# Side chains at a minibinder's interface with a leucine-rich repeat protein

The target, from a leucine-rich repeat domain-containing protein of *Phocaeicola plebeius*: MNCKNLKSIDIPASVTTLGRWIFEGCANLKDITLHEGLTTLSASTFYGCGITEIDIPTTVSEIPDYCFGETKLTTITIPSTVKSVGFGAFYRCI

The starting design, a 92-residue minibinder: GRYIRIYIQPNLPELAPPRRAARRVARRLARRGRLNEVRAVVVRDEDGRLITVDVMLVPREDGVYDLMVDFLWFNDDGDLVIKNEIEEFRLQ

Predicted structure:
């Protein structure tokens, strides 16, 4: 999906699963709100978006491969309910 | 603590022993044809800190690969530190 002008998004609380590459090309997306109810992230879900911070709901148990690749994150705080971090989850974060 | 802080790509001291380990693993993977899959090893850095080294070879062309590496460790505060690297690798 191409969303160059999108600066923020609030993912509805009814969403349980986010697919792969859903923010590809969203380089200006700075603010993403996730809610309890979200359980499943996919490989590369946030790849290439412009976030510098994000709050991960305690209902998420896994950060998949490449999930935050090419974001602007320099640190992230995750709940201890997250039990795994995939390969390259922060690939090329500068 | 119900939260884990992760530092991503920090400006860090030399990782020479873990990088050497990554290259040794890469050579083994290339010789055995184990491509596009992750292999992990644990090594000690120069200060005795345990570092997990996750290695994957991605083929580019005959005898040339992208060597992709994640280095993962816990700092003195118990925070997770992750540094990823990519370099060209040739089996010689």
């Amino acid at each position: 999906m191409n969303c160059k002008n999108l600066k923020s998004i609030d993912i509805p609380a009814s969403v349980t699963t986010l697919g792969r590459w859903i923010f590809e090309g969203c380089a200006n997306l700075k603010d993403i709100t996730l809610h309890e109810g979200l359980t499943t992230l996919s490989a590369s879900t946030f790849y290439g978006c412009g976030i510098t911070e994000i709050d991960i709901p305690t209902t998420v148990s896994e950060i998949p491969d490449y999930c935050f690749g090419e974001t602007k994150l320099t640190t992230i705080t995750i709940p201890s309910t997250v039990k795994s971090v995939g390969f390259g989850a922060f690939y090329r974060c500068i | 603590g119900r939260y884990i802080r992760i530092y991503i790509q920090p400006n860090l001291p030399e990782l020479a022993p873990p990088r050497r380990a990554a290259r040794r693993v890469a050579r083994r993977l290339a010789r055995r044809g184990r491509l596009n899959e992750v292999r992990a090893v644990v090594v000690r850095d120069e200060d005795g800190r345990l570092i997990t080294v996750d290695v994957m070879l991605v083929p580019r062309e005959d005898g040339v690969y992208d060597l992709m590496v994640d280095f993962l460790w816990f700092n003195d505060d118990g925070d997770l530190v992750i540094k990823n690297e990519i370099e060209e690798f040739r089996l010689q």

The site comprises a target strand, Thr75 to Pro79, and nearby loops bearing Tyr66, Phe87, Phe90 and Tyr91. Strand 1 of the binder pairs with the target strand through backbone hydrogen bonds, while strands 3 to 5 meet the aromatic residues. All structures and binding outcomes here are computed, and none has been measured.

## Across the binder's sheet

The first mutant combines E61D and I86T. Glu61, on strand 3, has no steady target contact, and Ile86, on strand 5, only grazes target Tyr91. Predicted binding rises relative to the starting design, and the mutant becomes the current lead. Asp61 remains out of contact and Thr86 still grazes Tyr91, so the contacts do not explain the gain.

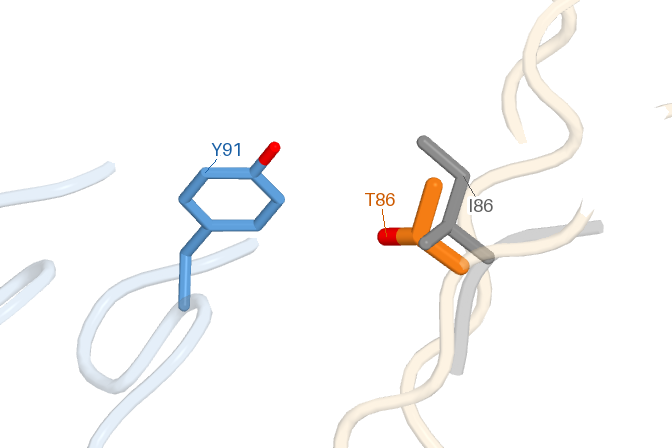
I86T near Tyr91, with the old side chain gray, the new one orange and target residues blue. Dashes in these pictures mark polar contacts in a single prediction; a bond that most other predictions lack is treated as absent in the text.

I8K is paired with D54G. Ile8, on strand 1, rests against target Leu73, Thr74, Thr75 and Phe90 and shares a backbone hydrogen bond with Thr74; Asp54, on strand 3, touches target Phe87. The predicted affinity trails far behind that of the current lead, and no reliable pose emerges. A charge in a largely nonpolar niche and a flexible glycine in a strand could each be costly.

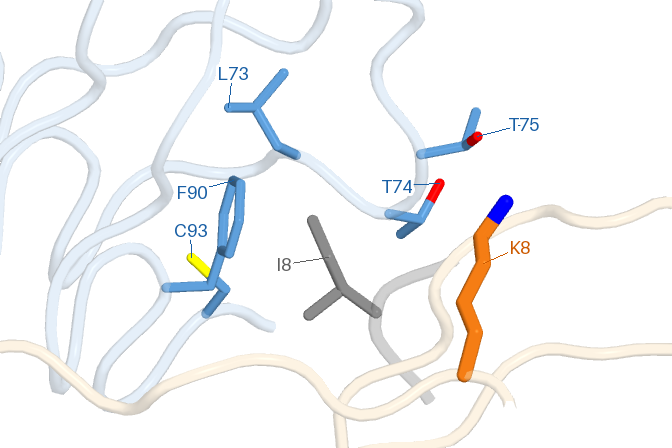
I8K laid onto the earlier pose, with target Leu73, Thr74, Thr75, Phe90 and Cys93.

R2N and M68Y alter Arg2, whose backbone bonds to target Ser80, and Met68, which lies against target Tyr66, Phe87 and Tyr91. There is reason to expect much weaker binding. The binder cannot be placed with confidence. A rigid tyrosine may fit among these rings less well than flexible methionine, although R2N could also be responsible.

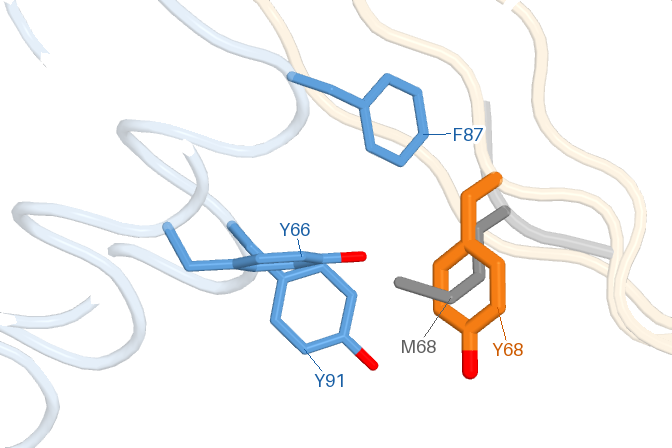
M68Y beside target Tyr66, Phe87 and Tyr91.

I8K next accompanies D54E, again replacing the isoleucine against target Phe90 and the aspartate against target Phe87. Should both edits be made, recognition is predicted to deteriorate sharply, with no dependable pose. Glutamate keeps the charge at position 54, so suspicion falls on the recurring lysine, though it is not isolated.

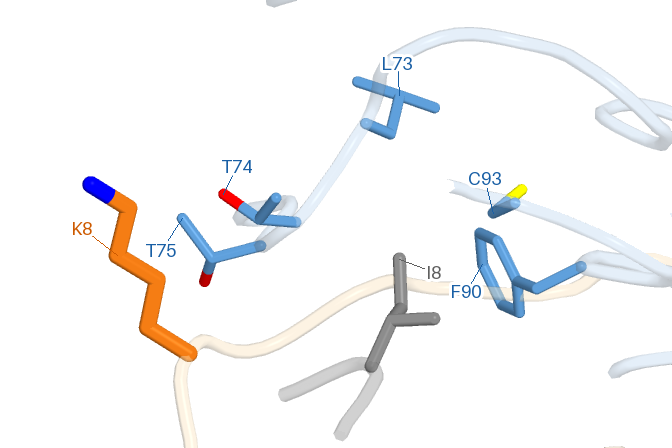
I8K laid onto the earlier pose, among target Leu73, Thr74, Thr75, Phe90 and Cys93.

I4W comes with D54T. Ile4 pairs its backbone with target Ile78 and touches Ser80, while Asp54 adjoins target Phe87. Predicted binding falls steeply, and the binder's position becomes uncertain. Tryptophan may crowd the paired strands, but its effect cannot be separated from the threonine's.

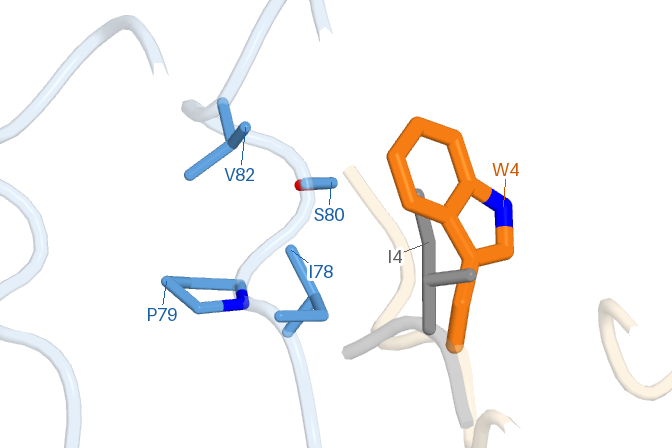
I4W with target Ile78, Pro79, Ser80 and Val82.

## Around target Phe90 and Phe87

I8R alone replaces the isoleucine nestled between target Leu73 and Phe90. The computed affinity lies far below the current lead's, and no trustworthy pose is found. This single edit suggests that the niche rejects a long, charged side chain, consistent with both lysine mutants.

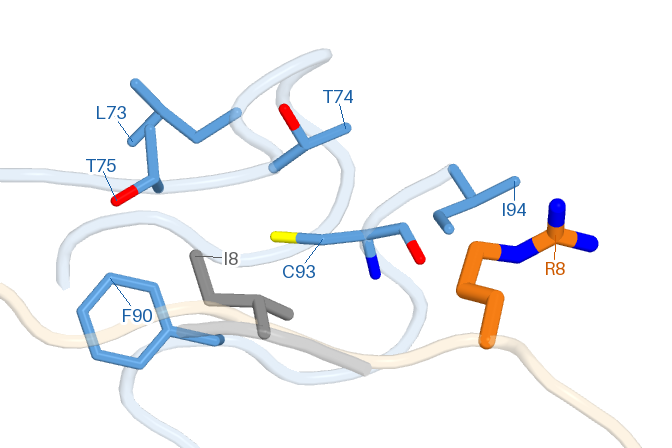
I8R laid onto the earlier pose, with target Leu73, Thr74, Thr75, Phe90, Cys93 and Ile94.

D54R alone reverses the charge beside target Phe87. Binding is expected to be much stronger, and this mutant becomes the current lead. Arg54 retains the Phe87 contact and adds hydrogen bonds to the target backbone at Val85 and Gly86, while binder Ile8 picks up a contact with target Cys93. Arginine probably succeeds because it can reach backbone carbonyls and donate hydrogen bonds to them, which aspartate cannot.

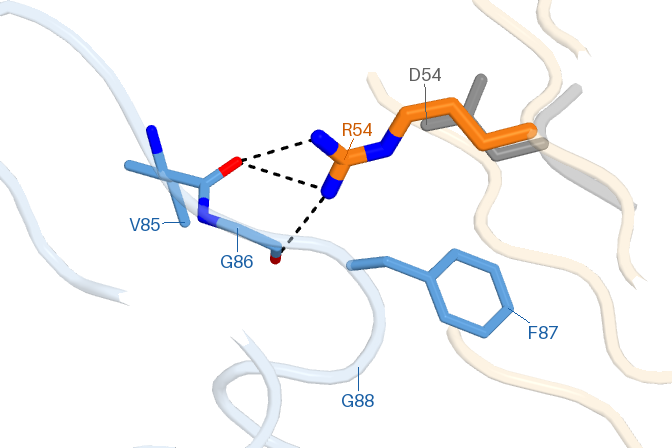
D54R beside target Val85, Gly86, Phe87 and Gly88.

D70L changes a strand 4 aspartate that touches target Phe87 and hydrogen-bonds to the backbone of Gly88. With this edit, modelled recognition deteriorates severely, leaving no credible pose. Leucine could cover an aromatic ring but cannot accept a hydrogen bond, so the link to Gly88 appears important.

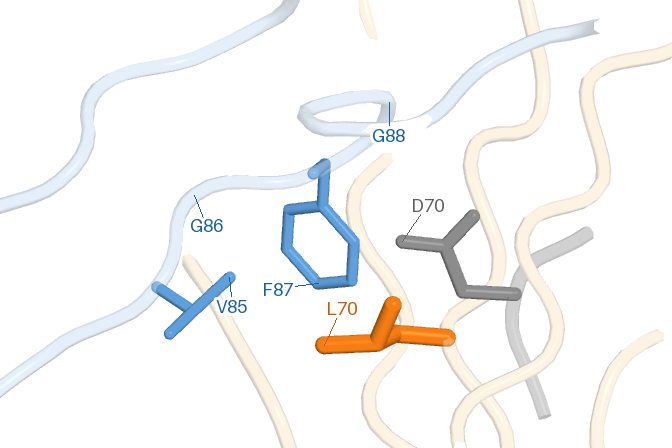
D70L beside target Val85, Gly86, Phe87 and Gly88.

## Along the paired strand

Y7L replaces a tyrosine resting on target Thr75. Predicted binding goes up, and the edit is carried into the current lead. Leu7 only brushes target Thr74 and Thr75, so added contact does not account for the improvement.

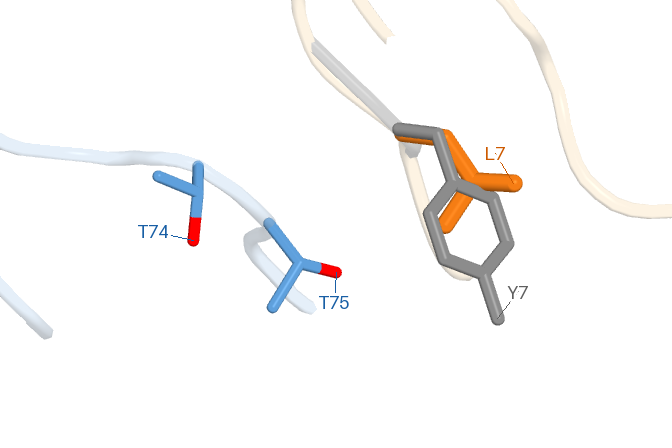
Y7L near target Thr74 and Thr75.

R5L and N84R change two residues with only glancing contacts, Arg5 near target Thr75 to Thr77 and Asn84 near target Phe90 and Tyr91. The predicted affinity falls well short of the current lead's, and the complex has no reliable arrangement. Such light contacts offer little explanation, and neither edit can be singled out.

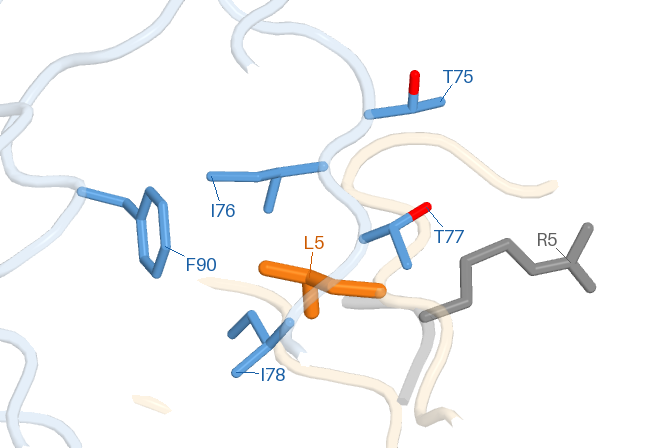
R5L with target Thr75, Ile76, Thr77, Ile78 and Phe90.

I4T and M56P alter Ile4, backbone-paired with target Ile78, and Met56, which leans on target Phe87. There is reason to expect far weaker binding, and the pose is unresolved. Proline lacks a backbone amide hydrogen and may disrupt strand 3, though the threonine could contribute.

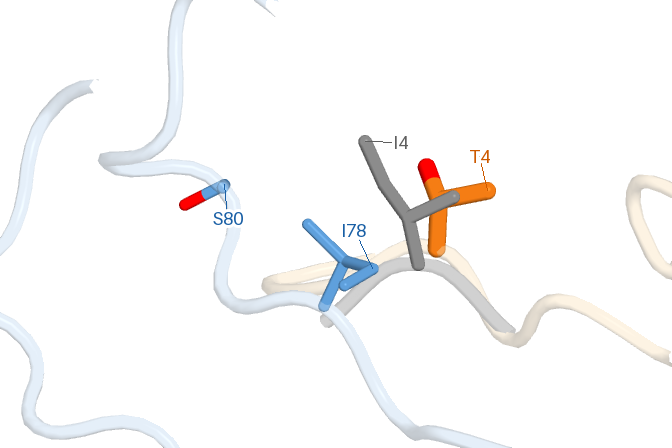
I4T beside target Ile78 and Ser80.

I8H puts a polar ring in place of the isoleucine touching target Leu73, Thr74, Thr75 and Phe90. Should it be made, recognition is predicted to worsen greatly. His8 instead touches target Cys93 and Ile94, bonding to the Cys93 backbone. The strand pairing slips by two residues: binder Arg2 moves from target Ser80 to Ile78, binder Ile4 moves to target Ile76, and binder Tyr3 loses target Pro79. Ile8 therefore seems to hold the strand in register.

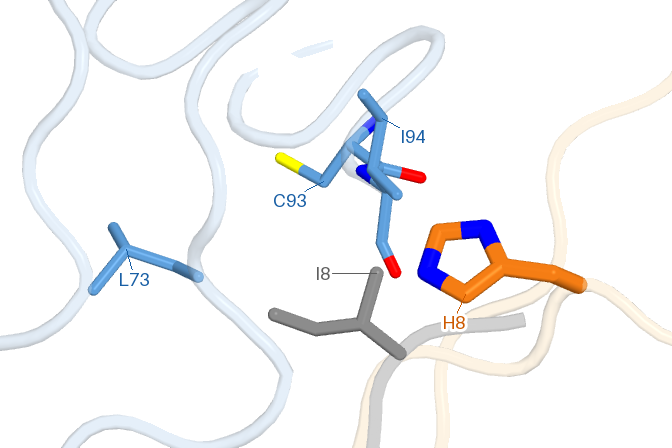
I8H with target Leu73, Cys93 and Ile94, the old binder laid onto the new pose.

I8N and M56S put small polar groups where Ile8 meets target Phe90 and Met56 meets target Phe87. Computed binding drops heavily. Ser56 still touches Phe87, but Asn8 lies against target Ile94 and the same slip recurs. The resemblance to I8H implicates position 8 without clearing the serine.

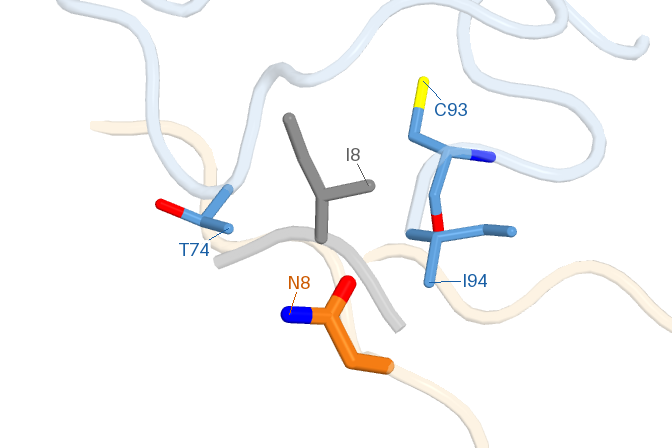
I8N with target Thr74, Cys93 and Ile94, the old binder laid onto the new pose.

Y3I and R5M replace Tyr3, which covers target Thr77 and Pro79, and Arg5, which skims the target strand. The expected affinity is far below the current lead's, with no convincing pose. Losing the ring's contact with proline is a plausible cause, but the edits are not separated.

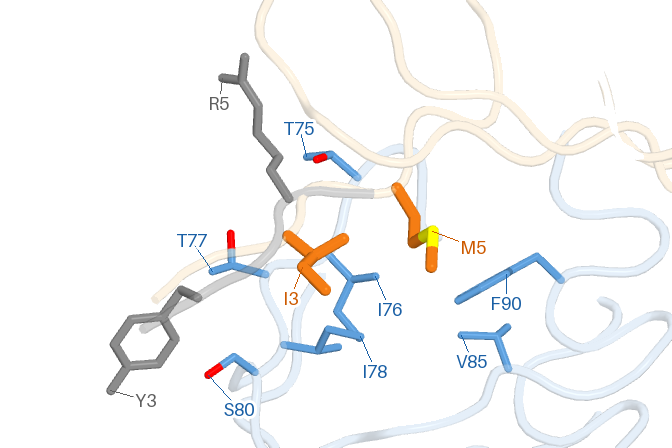
Y3I and R5M laid onto the earlier pose, with target Thr75 to Ile78, Ser80, Val85 and Phe90.

R5Q alone changes that arginine, lightly touching target Thr75, Ile76 and Thr77. Binding is expected to weaken. Gln5 still brushes Ile76 and Thr77, so the contacts reveal little. Arginine's charge or length may matter, which would also fit the leucine and methionine mutants.

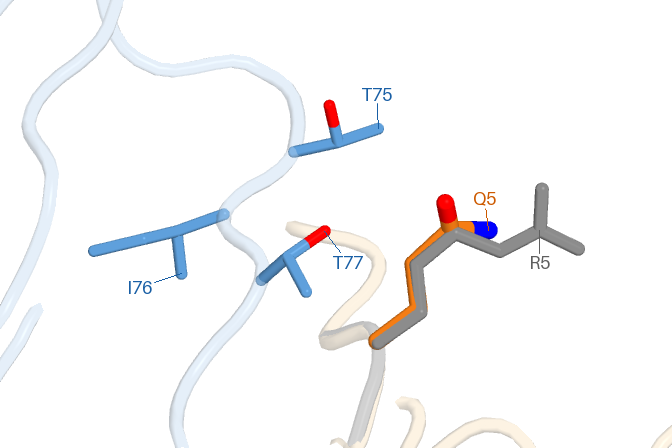
R5Q near target Thr75, Ile76 and Thr77.

## At the target's Val85–Gly88 loop

R54L replaces the arginine that touches target Phe87 and bonds to the Val85 and Gly86 backbone. Recognition is predicted to deteriorate greatly. Leu54 keeps the Phe87 contact but forms neither bond, and binder Gln9 loses a hydrogen bond to the target's Phe90 backbone. Covering the ring thus appears insufficient to match arginine.

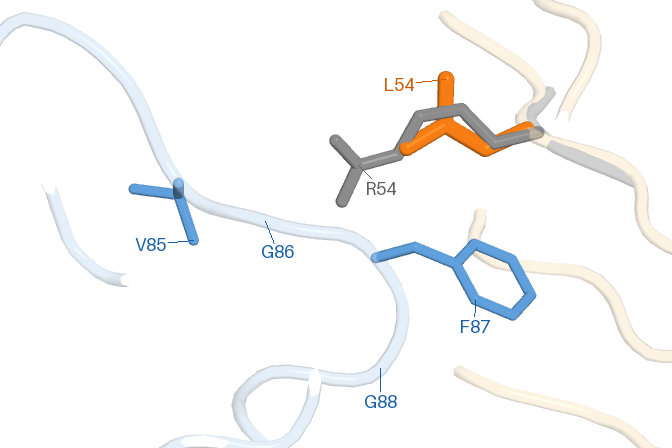
R54L beside target Val85, Gly86, Phe87 and Gly88.

## The interface as a whole

The best design carries Y7L, D54R, E61D and I86T. Its modelled interface is confident, and its predicted binding far exceeds that of the starting design.

Its sequence is: GRYIRILIQPNLPELAPPRRAARRVARRLARRGRLNEVRAVVVRDEDGRLITVRVMLVPRDDGVYDLMVDFLWFNDDGDLVIKNETEEFRLQ

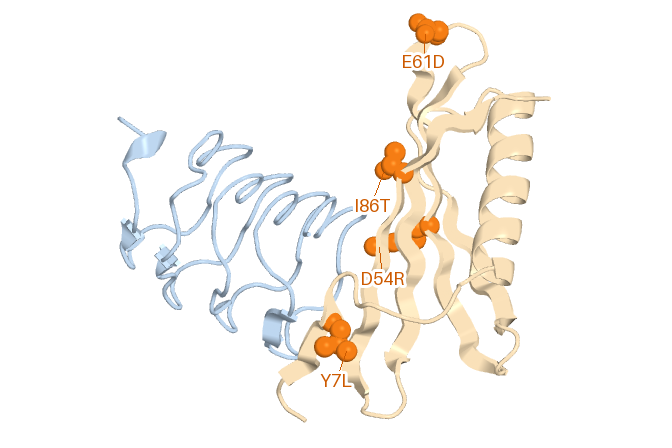
The final complex, with the target pale blue, the binder pale orange and side chains that differ from the start as orange spheres.

The predictions favor a binder strand paired in register with target Thr74 to Ser80, with nonpolar Ile6 and Ile8 against target Phe90. Around target Phe87, they favor a long hydrogen-bond donor at binder position 54 and an acceptor at 70, arginine and aspartate, both engaging the loop's backbone. Leucine is preferred to tyrosine at 7, and arginine to glutamine at 5. Binder Tyr3, Ile4, Met56 and Met68 also line the interface and seem worth retaining, although they are changed only in combination. The substitutions to avoid most clearly are charged or polar residues at 8, and leucine in place of the hydrogen-bonding side chains at 54 and 70.